The target is a Type I restriction modification DNA specificity domain-containing protein from Bacteroidales.

Here is the target sequence: MLRLKDICQLIDGEKRNGKGICLDAKYLRGKSSATIVEKGKFVYAGDNIILVDGENSGEVFTVPQDGYMGSTFKQLWLSSAIWKPYILAFILFYKEDLRNSKRGAAIPHLNKELFYNLPIGIPPYQEQQRIAERINELSQLLK

And here is the starting design, a 90-residue minibinder: MRKAKLVVSFTNEGPNARIFGDFEVPDDISLADLKKEIEAAIRKIKSLGKRAENILKLLSEHEDEDVDRNGNFYEYQFFNGIKVRASLQN

Backbone model:
Amino acid sequence: MLRLKDICQLIDGEKRNGKGICLDAKYLRGKSSATIVEKGKFVYAGDNIILVDGENSGEVFTVPQDGYMGSTFKQLWLSSAIWKPYILAFILFYKEDLRNSKRGAAIPHLNKELFYNLPIGIPPYQEQQRIAERINELSQLLK
Amino acid sequence: MRKAKLVVSFTNEGPNARIFGDFEVPDDISLADLKKEIEAAIRKIKSLGKRAENILKLLSEHEDEDVDRNGNFYEYQFFNGIKVRASLQN
């Protein structure tokens, strides 16, 4: 039985100076215009990032364009051996458990210890596809 | 012309096992032409060594429909521990 840490890691982005778009959660959700910042942790289009602090801790985004990830994010490293949508769906399935698992916090955060220790099954590729599709369908219905 | 960052990841070797290349592409390049530019960029990266031939073979066999993409990135996932991505800059 694999653990999520075997196929997925939280990493820091590349520290960089210079003007770039701030990729905060409001912008990534389409709720605000782009803002420019002068430095930060740089990520490239196609990277995956996860909120580790705030009300929506555990939410994963695919970076739509190069820029600086907001301070409430970590970058996700993902093994190529597992179909990416399956890993992302697995994290989505456990999002609420990963958020606020430490009781009493005023602001939610990602429980990194739980995140890394979640047991993950690696079924055949076709089952990974079915599972990912079902989780995403359920997520849309619960909105 | 758009600047592009090529990222070749060897995920079986850990999160820091990435090799970068720089190239440029025309605006509004087609997927087919972008794939050719990615292949050319791979050939220019000397640090890939013999691995470049294997990556080029993997790319030639990858279905275009399975490329993870938007207008700013194009990513080929190989289940043997290799990913190839072009990240297009504005």

Every structure and binding outcome that follows is a computed prediction, and none has been measured.

We begin with Phe79Asn + Lys83Ser, and scoring against the target places its predicted binding about level with the starting design, our running best. The binder's Phe79, in a loop, rests against target Ala81, Ile82, Trp83 and Tyr125. Asparagine keeps only the packing on Trp83, but hydrogen bonds to the target backbone at Ser80 and Trp83. On binder strand 5, position 83 trades packing against target Ser80 for a hydrogen bond to it. New polar contacts may offset the lost packing, and we keep the starting design.

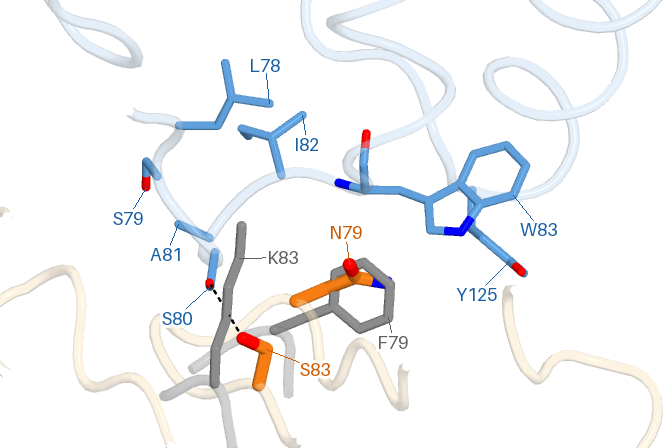
Phe79Asn + Lys83Ser near target Ser80, Trp83 and Tyr125, with old side chains in gray, new ones in orange and target residues in blue. These views use one predicted model apiece and draw its polar contacts as dashes; some don't hold up in repeat predictions, and the text doesn't count them.

Next comes Gln89Glu + Asn90Ser, which, according to the prediction, makes the binder far worse at holding the target. The binder's Gln89, on strand 5, hydrogen bonds to target Asp66, while its terminal Asn90 only grazes target Gln65. The variant cannot be placed reliably, so we have no new contacts to read. Glutamate facing aspartate suggests charge repulsion, though neither replacement is tested alone.

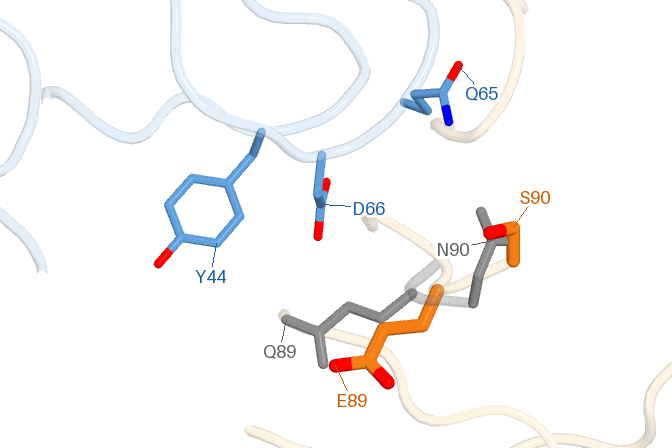
Gln89Glu + Asn90Ser, overlaid on the earlier pose beside target Tyr44, Gln65 and Asp66.

Now we evaluate Thr11Ser, and this binder is predicted to bind more weakly than the running best. The binder's loop residue Thr11 touches target Trp77, Ser79 and Ser80, and hydrogen bonds to Ser80. Serine preserves that bonding but loses the packing against Ser80, and some contacts elsewhere disappear too. Threonine's extra methyl group probably helps seat the loop.

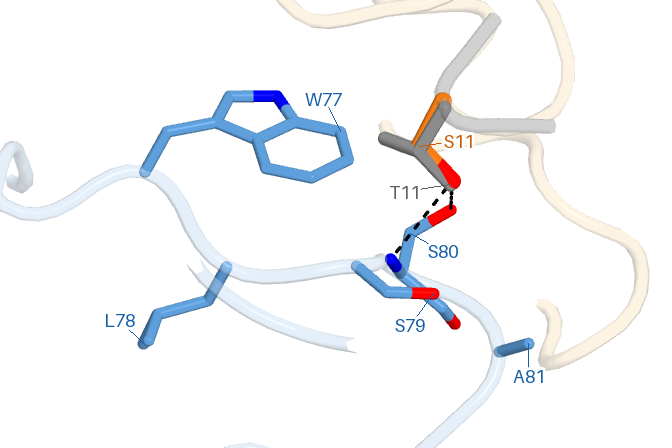
Thr11Ser beside target Trp77, Ser79 and Ser80.

For Lys5Phe + Gln89Arg, predicted affinity is severely compromised. Lys5, on binder strand 1, lies against target Tyr44, and binder Gln89 bonds to target Asp66. On paper, a ring suits tyrosine and arginine suits aspartate, yet no dependable arrangement emerges. The old contacts do not explain this result.

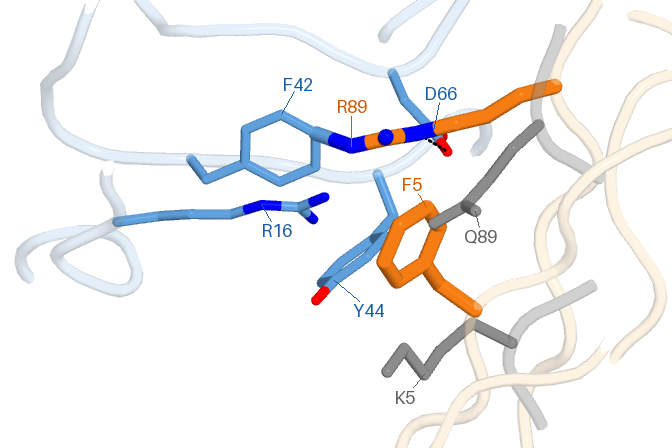
Lys5Phe + Gln89Arg with target Arg16, Phe42, Tyr44 and Asp66.

The complex between the target and the Pro15Leu variant is modelled as much less tight than with the running best. Pro15 sits in a binder loop, nestled against target Ile11 and Trp77. Leucine is also hydrophobic, but the variant finds no convincing position. The site may depend on proline's compact ring, or on the way it restrains the backbone.

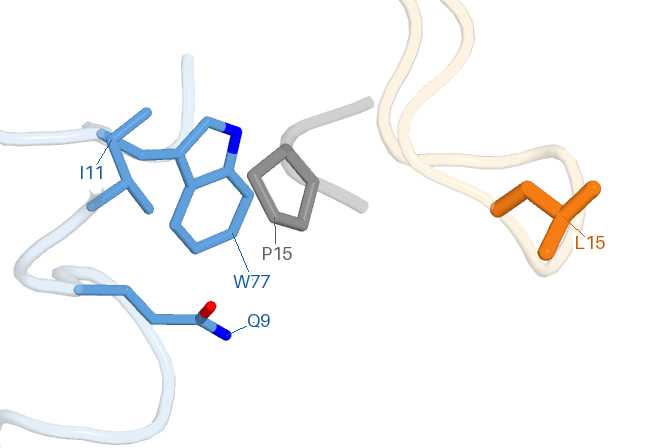
Pro15Leu, superimposed on the earlier pose near target Gln9, Ile11 and Trp77.

Computed binding by the Phe73Met + Glu75Asp variant trails that of the running best by a wide margin. Both positions are on binder strand 4, where Phe73 covers target Ala45, Gly46 and Thr62, and Glu75 forms a salt bridge with target Lys84. The new geometry is uncertain. Flexible methionine may fit the patch poorly, or aspartate may fall short of the lysine, and we cannot separate the effects.

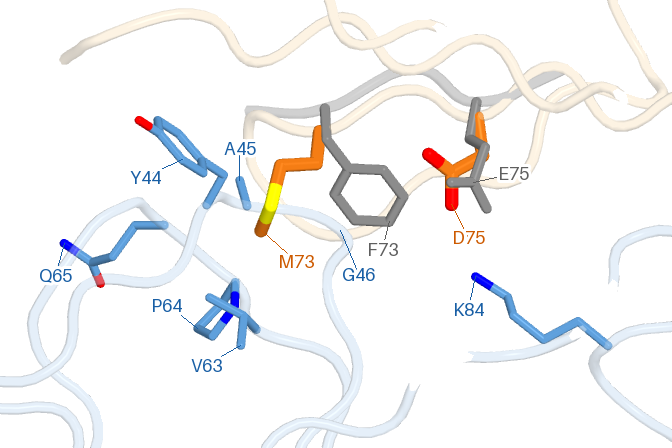
Phe73Met + Glu75Asp, laid over the earlier pose with target Ala45, Gly46 and Lys84.

Scoring Phe78Thr + Gln89Asn puts its predicted binding far below the running best. Phe78, on binder strand 4, bonds to target Ser80 through its backbone, which threonine could do in principle. Asparagine at binder position 89 has less reach toward target Asp66 than glutamine. With no trustworthy model of the complex, either that shortening or a structural role for the lost ring could be responsible.

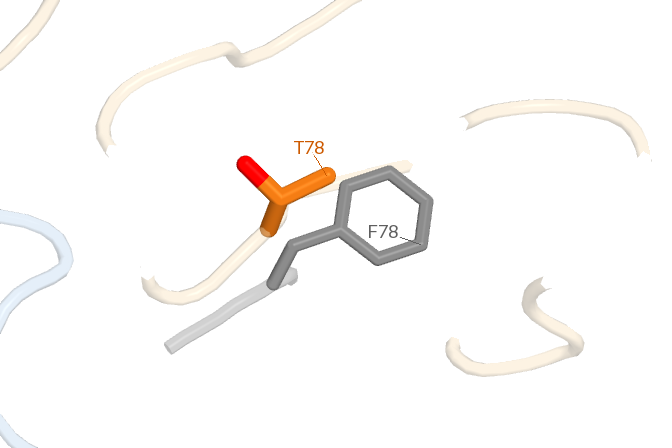
The binder's Phe78Thr replacement, with no target residue near enough to be drawn.

According to the prediction, Phe79Pro leaves the binder much less able to hold the target. The ring that lay against target Ala81, Ile82, Trp83 and Tyr125 is gone, and no clear binding mode remains. Recall that asparagine is tolerated here in the opening pair, so losing the ring is unlikely to be the whole story. Proline lacks a backbone amide hydrogen and restricts the chain, which may distort the turn beside target Ser80.

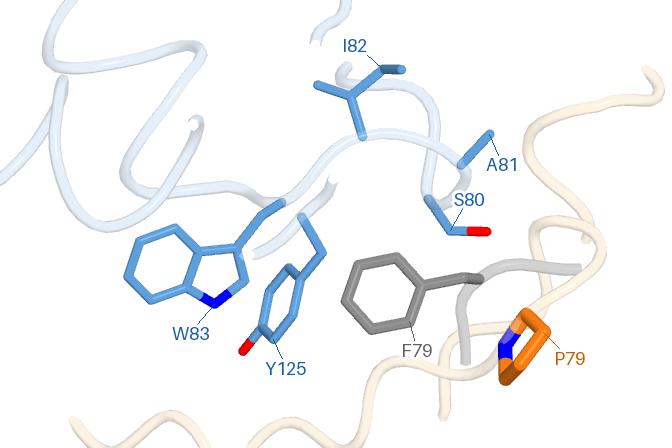
Phe79Pro, overlaid on the earlier pose beside target Ser80, Ala81, Ile82, Trp83 and Tyr125.

In this round we evaluate Asn70Val + Lys83Thr, which is expected to bind about as strongly as the running best. On binder strand 3, Asn70 only brushes target Pro64, whereas valine settles against target Thr62. Binder position 83 goes the other way, from packing against target Ser80 to scarcely reaching it. Gains and losses seem to cancel, and neither replacement is carried forward.

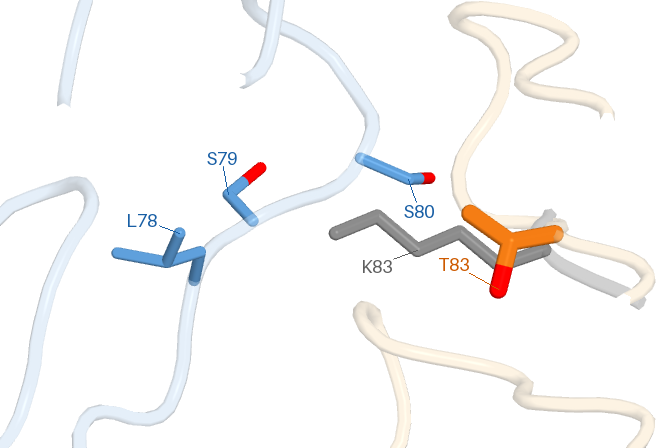
Lys83Thr beside target Leu78, Ser79 and Ser80.

With Arg85Asp, predicted affinity falls sharply. Arg85, on binder strand 5, lies across target Gly46 and Asp47, hydrogen bonding to the glycine's backbone and forming a salt bridge with the aspartate. The variant has no reliable placement. A reasonable inference is that a short, negative side chain gives up those interactions and also repels target Asp47.

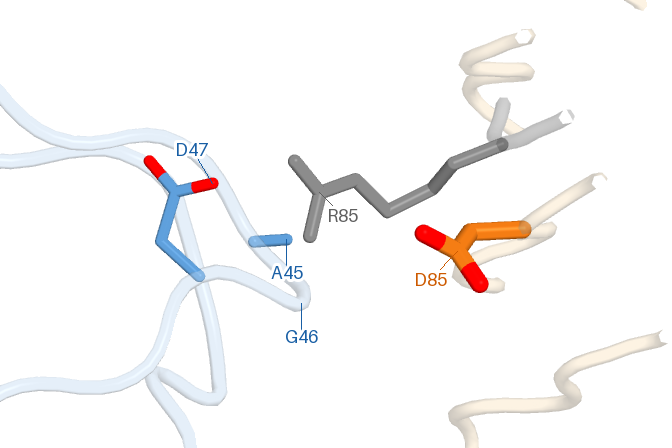
Arg85Asp with target Ala45, Gly46 and Asp47.

The Gln77Met variant is predicted to form a far looser complex than the running best does. From binder strand 4, Gln77 hydrogen bonds to the target backbone at Ser80, Ile82 and Lys84. Methionine still touches target Ser80 and adds packing on Trp83, but it cannot donate and accept hydrogen bonds as an amide does. The side chains are similar in size, so the polar tip is probably what matters.

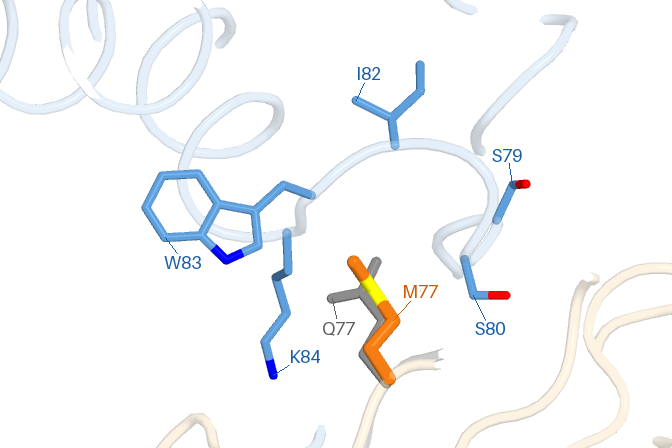
Gln77Met among target Ser80, Ile82, Trp83 and Lys84.

Modelled binding by Lys5Arg + Pro15Ile lags far behind that of the running best. Binder Lys5 originally meets target Tyr44, and binder Pro15 meets target Ile11 and Trp77, but the new contacts cannot be assigned. Arginine conserves the charge, and the earlier leucine result casts suspicion on losing proline, although this pair cannot prove it.

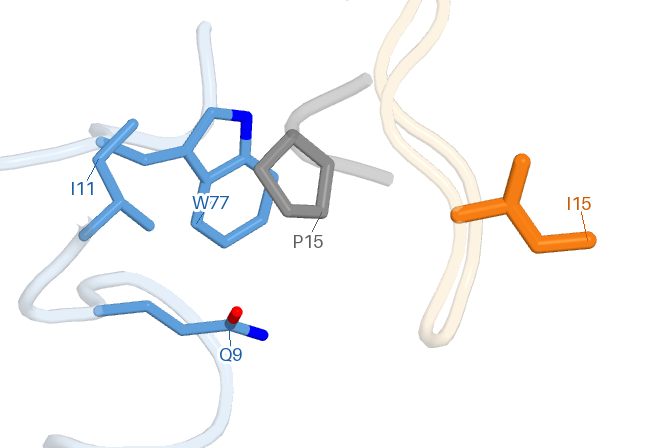
Pro15Ile, superimposed on the earlier pose beside target Gln9, Ile11 and Trp77.

When Gln77Ser + Gly81Gln is scored, its predicted binding lands far beneath the running best. No credible complex emerges. Serine is probably too short to reproduce the bonds from binder Gln77 to the target backbone. Gly81, on binder strand 5, bonds to target Ser80 through its own backbone, and a side chain there might crowd the turn. Either replacement could contribute.

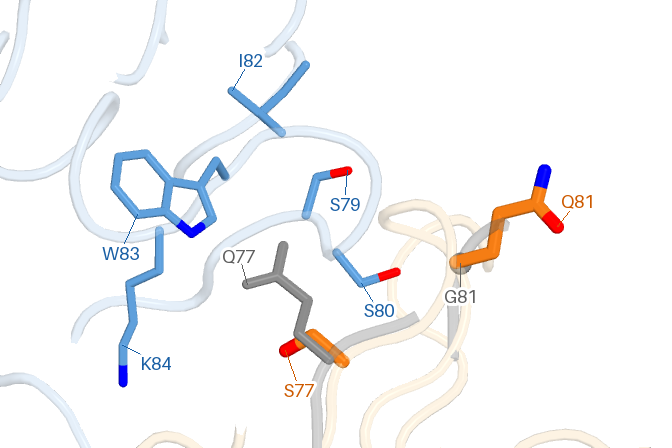
Gln77Ser + Gly81Gln, laid over the earlier pose near target Ser80, Ile82, Trp83 and Lys84.

The prediction for Ser87Glu is a binder with a much poorer hold on the target. Ser87, on binder strand 5, hydrogen bonds to the backbone of target Ala45. With glutamate, the binder's position is unresolved. A longer, charged side chain may not fit so close to the target backbone, and nearby target Asp66 could repel it.

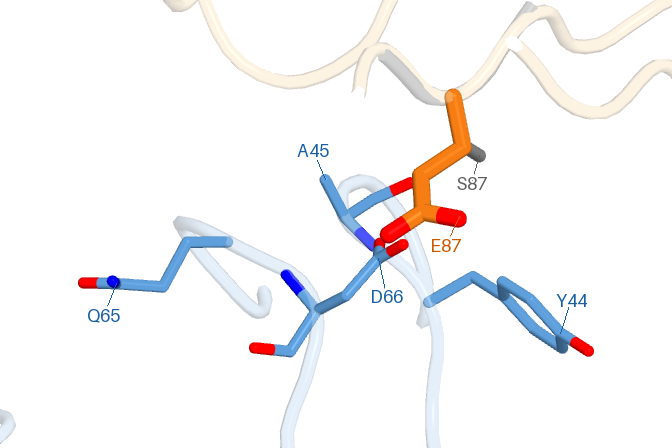
Ser87Glu, overlaid on the earlier pose with target Tyr44, Ala45, Gln65 and Asp66.

We then evaluate Pro15Leu + Phe79His, which is computed to bind far more weakly than the running best. This alters the binder loop against target Ile11 and Trp77 together with the loop against target Trp83 and Tyr125, and it yields no dependable structure. Pro15Leu alone already causes a large predicted loss, so we learn little about histidine.

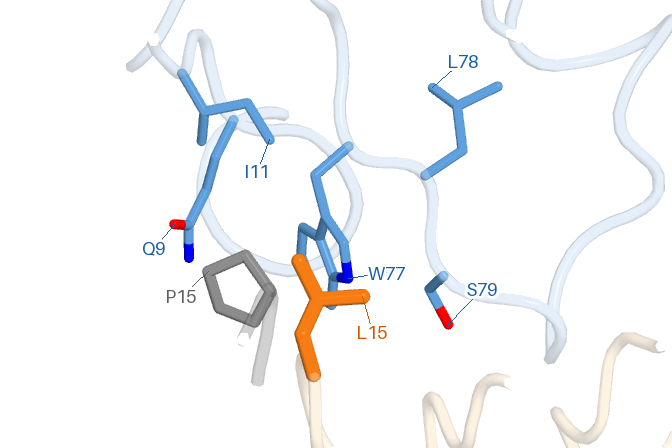
Pro15Leu, set onto the earlier pose near target Ile11, Trp77 and Ser79.

Predicted affinity for Arg85Ala is heavily reduced. Alanine makes no lasting contact with the target, so the salt bridge to target Asp47 and the backbone bond to Gly46 both vanish. Unlike aspartate, alanine brings no repelling charge, which suggests that arginine's own interactions matter in this position.

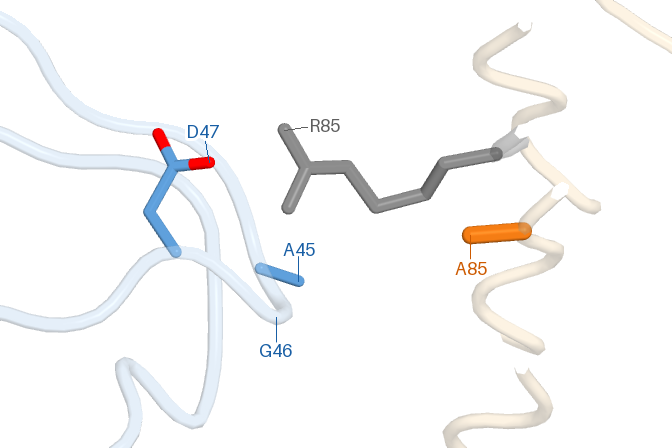
Arg85Ala beside target Ala45, Gly46 and Asp47.

The complex between the target and the Asp68Ile variant is predicted to be far tighter than with the running best. Asp68, on binder strand 3, forms a salt bridge with target Lys84. Isoleucine instead packs against target Trp83, Lys84 and Pro85, whose rings and lysine stem offer a largely nonpolar surface. Covering that surface seems worth more than the bridge, especially as binder Glu75 still pairs with the lysine. Elsewhere, binder Lys5 gains a salt bridge to target Asp66, while a few other contacts drop away. Asp68Ile is carried forward as the new running best.

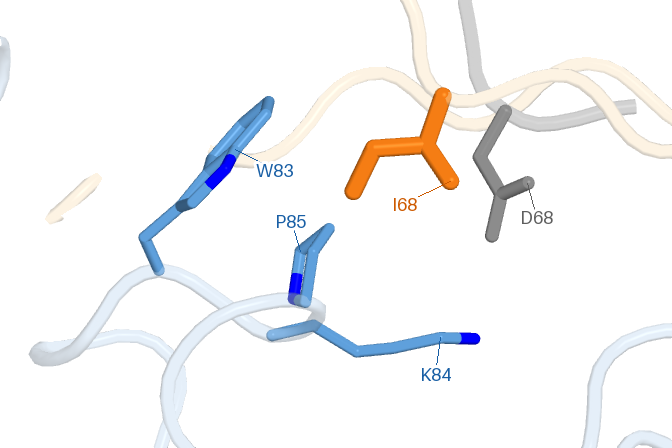
Asp68Ile with target Trp83, Lys84 and Pro85.

On that background, predicted binding by Val7Ile + Phe73Ile surpasses that of the running best. Val7, on binder strand 1, has no consistent target contact, but the larger isoleucine reaches target Tyr44, which binder Lys5 and Arg18 cease to pack against. At binder position 73, phenylalanine on target Gly46 and Thr62 gives way to isoleucine on Ala45, Gly46 and Pro64, while binder Asn70 takes up contact with Thr62. A closer hydrophobic fit is plausible, but the credit belongs to the pair, and both are kept.

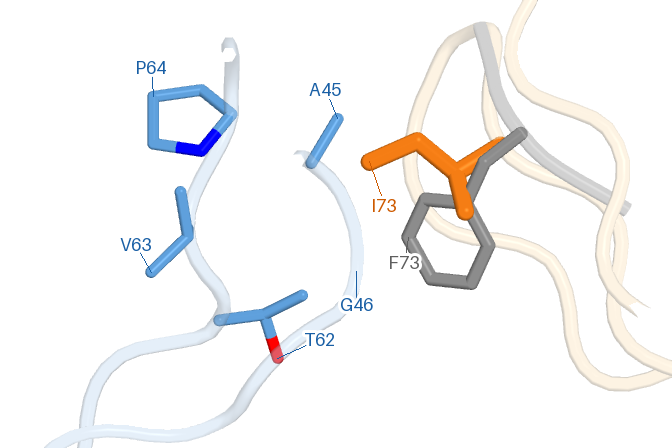
Phe73Ile among target Ala45, Gly46, Thr62 and Pro64.

The best design overall therefore carries Val7Ile + Asp68Ile + Phe73Ile. It is predicted to bind far better than the start, with a confidently modelled interface.

Here is its sequence: MRKAKLIVSFTNEGPNARIFGDFEVPDDISLADLKKEIEAAIRKIKSLGKRAENILKLLSEHEDEDVIRNGNIYEYQFFNGIKVRASLQN

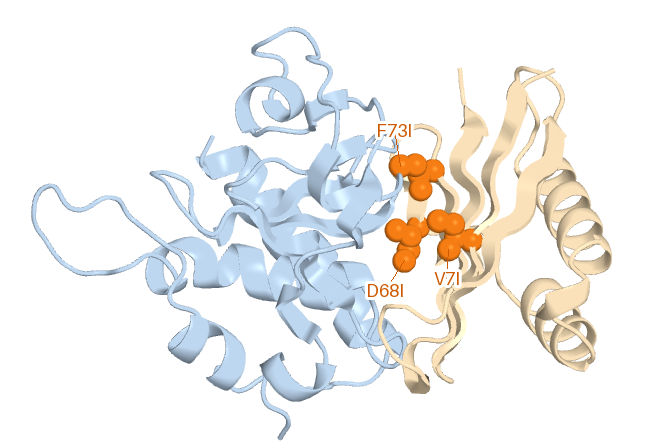
The whole final complex, with the target in pale blue, the binder in pale orange and side chains that differ from the start as orange spheres.

So what does this target want from a binder? The predictions favor precise polar contacts around target Ser80, supplied by binder Thr11, the amide of Gln77 and the backbone of the turn around position 79. They also favor arginine at binder position 85, facing target Gly46 and Asp47. Binder Glu75 stays paired with target Lys84, though its contribution is never isolated.

Around those contacts, the predictions favor well-fitted hydrophobic side chains. The clearest cases are binder Ile68 against target Trp83, Lys84 and Pro85, and binder Pro15 against target Ile11 and Trp77. Isoleucines at binder positions 7 and 73, taken together, suit target Tyr44, Ala45, Gly46 and Pro64. Binder positions 70 and 83 appear more forgiving.

On the binder, the predictions argue against trimming Thr11 or Arg85, exchanging Gln77 for a nonpolar residue, replacing Pro15 with something bulkier, and placing proline at 79 or glutamate at 87. Keeping Gln89 is prudent, although it is only ever changed in pairs. What they favor overall is preserving the central hydrogen bonds and the arginine salt bridge while covering the nonpolar surface beside them.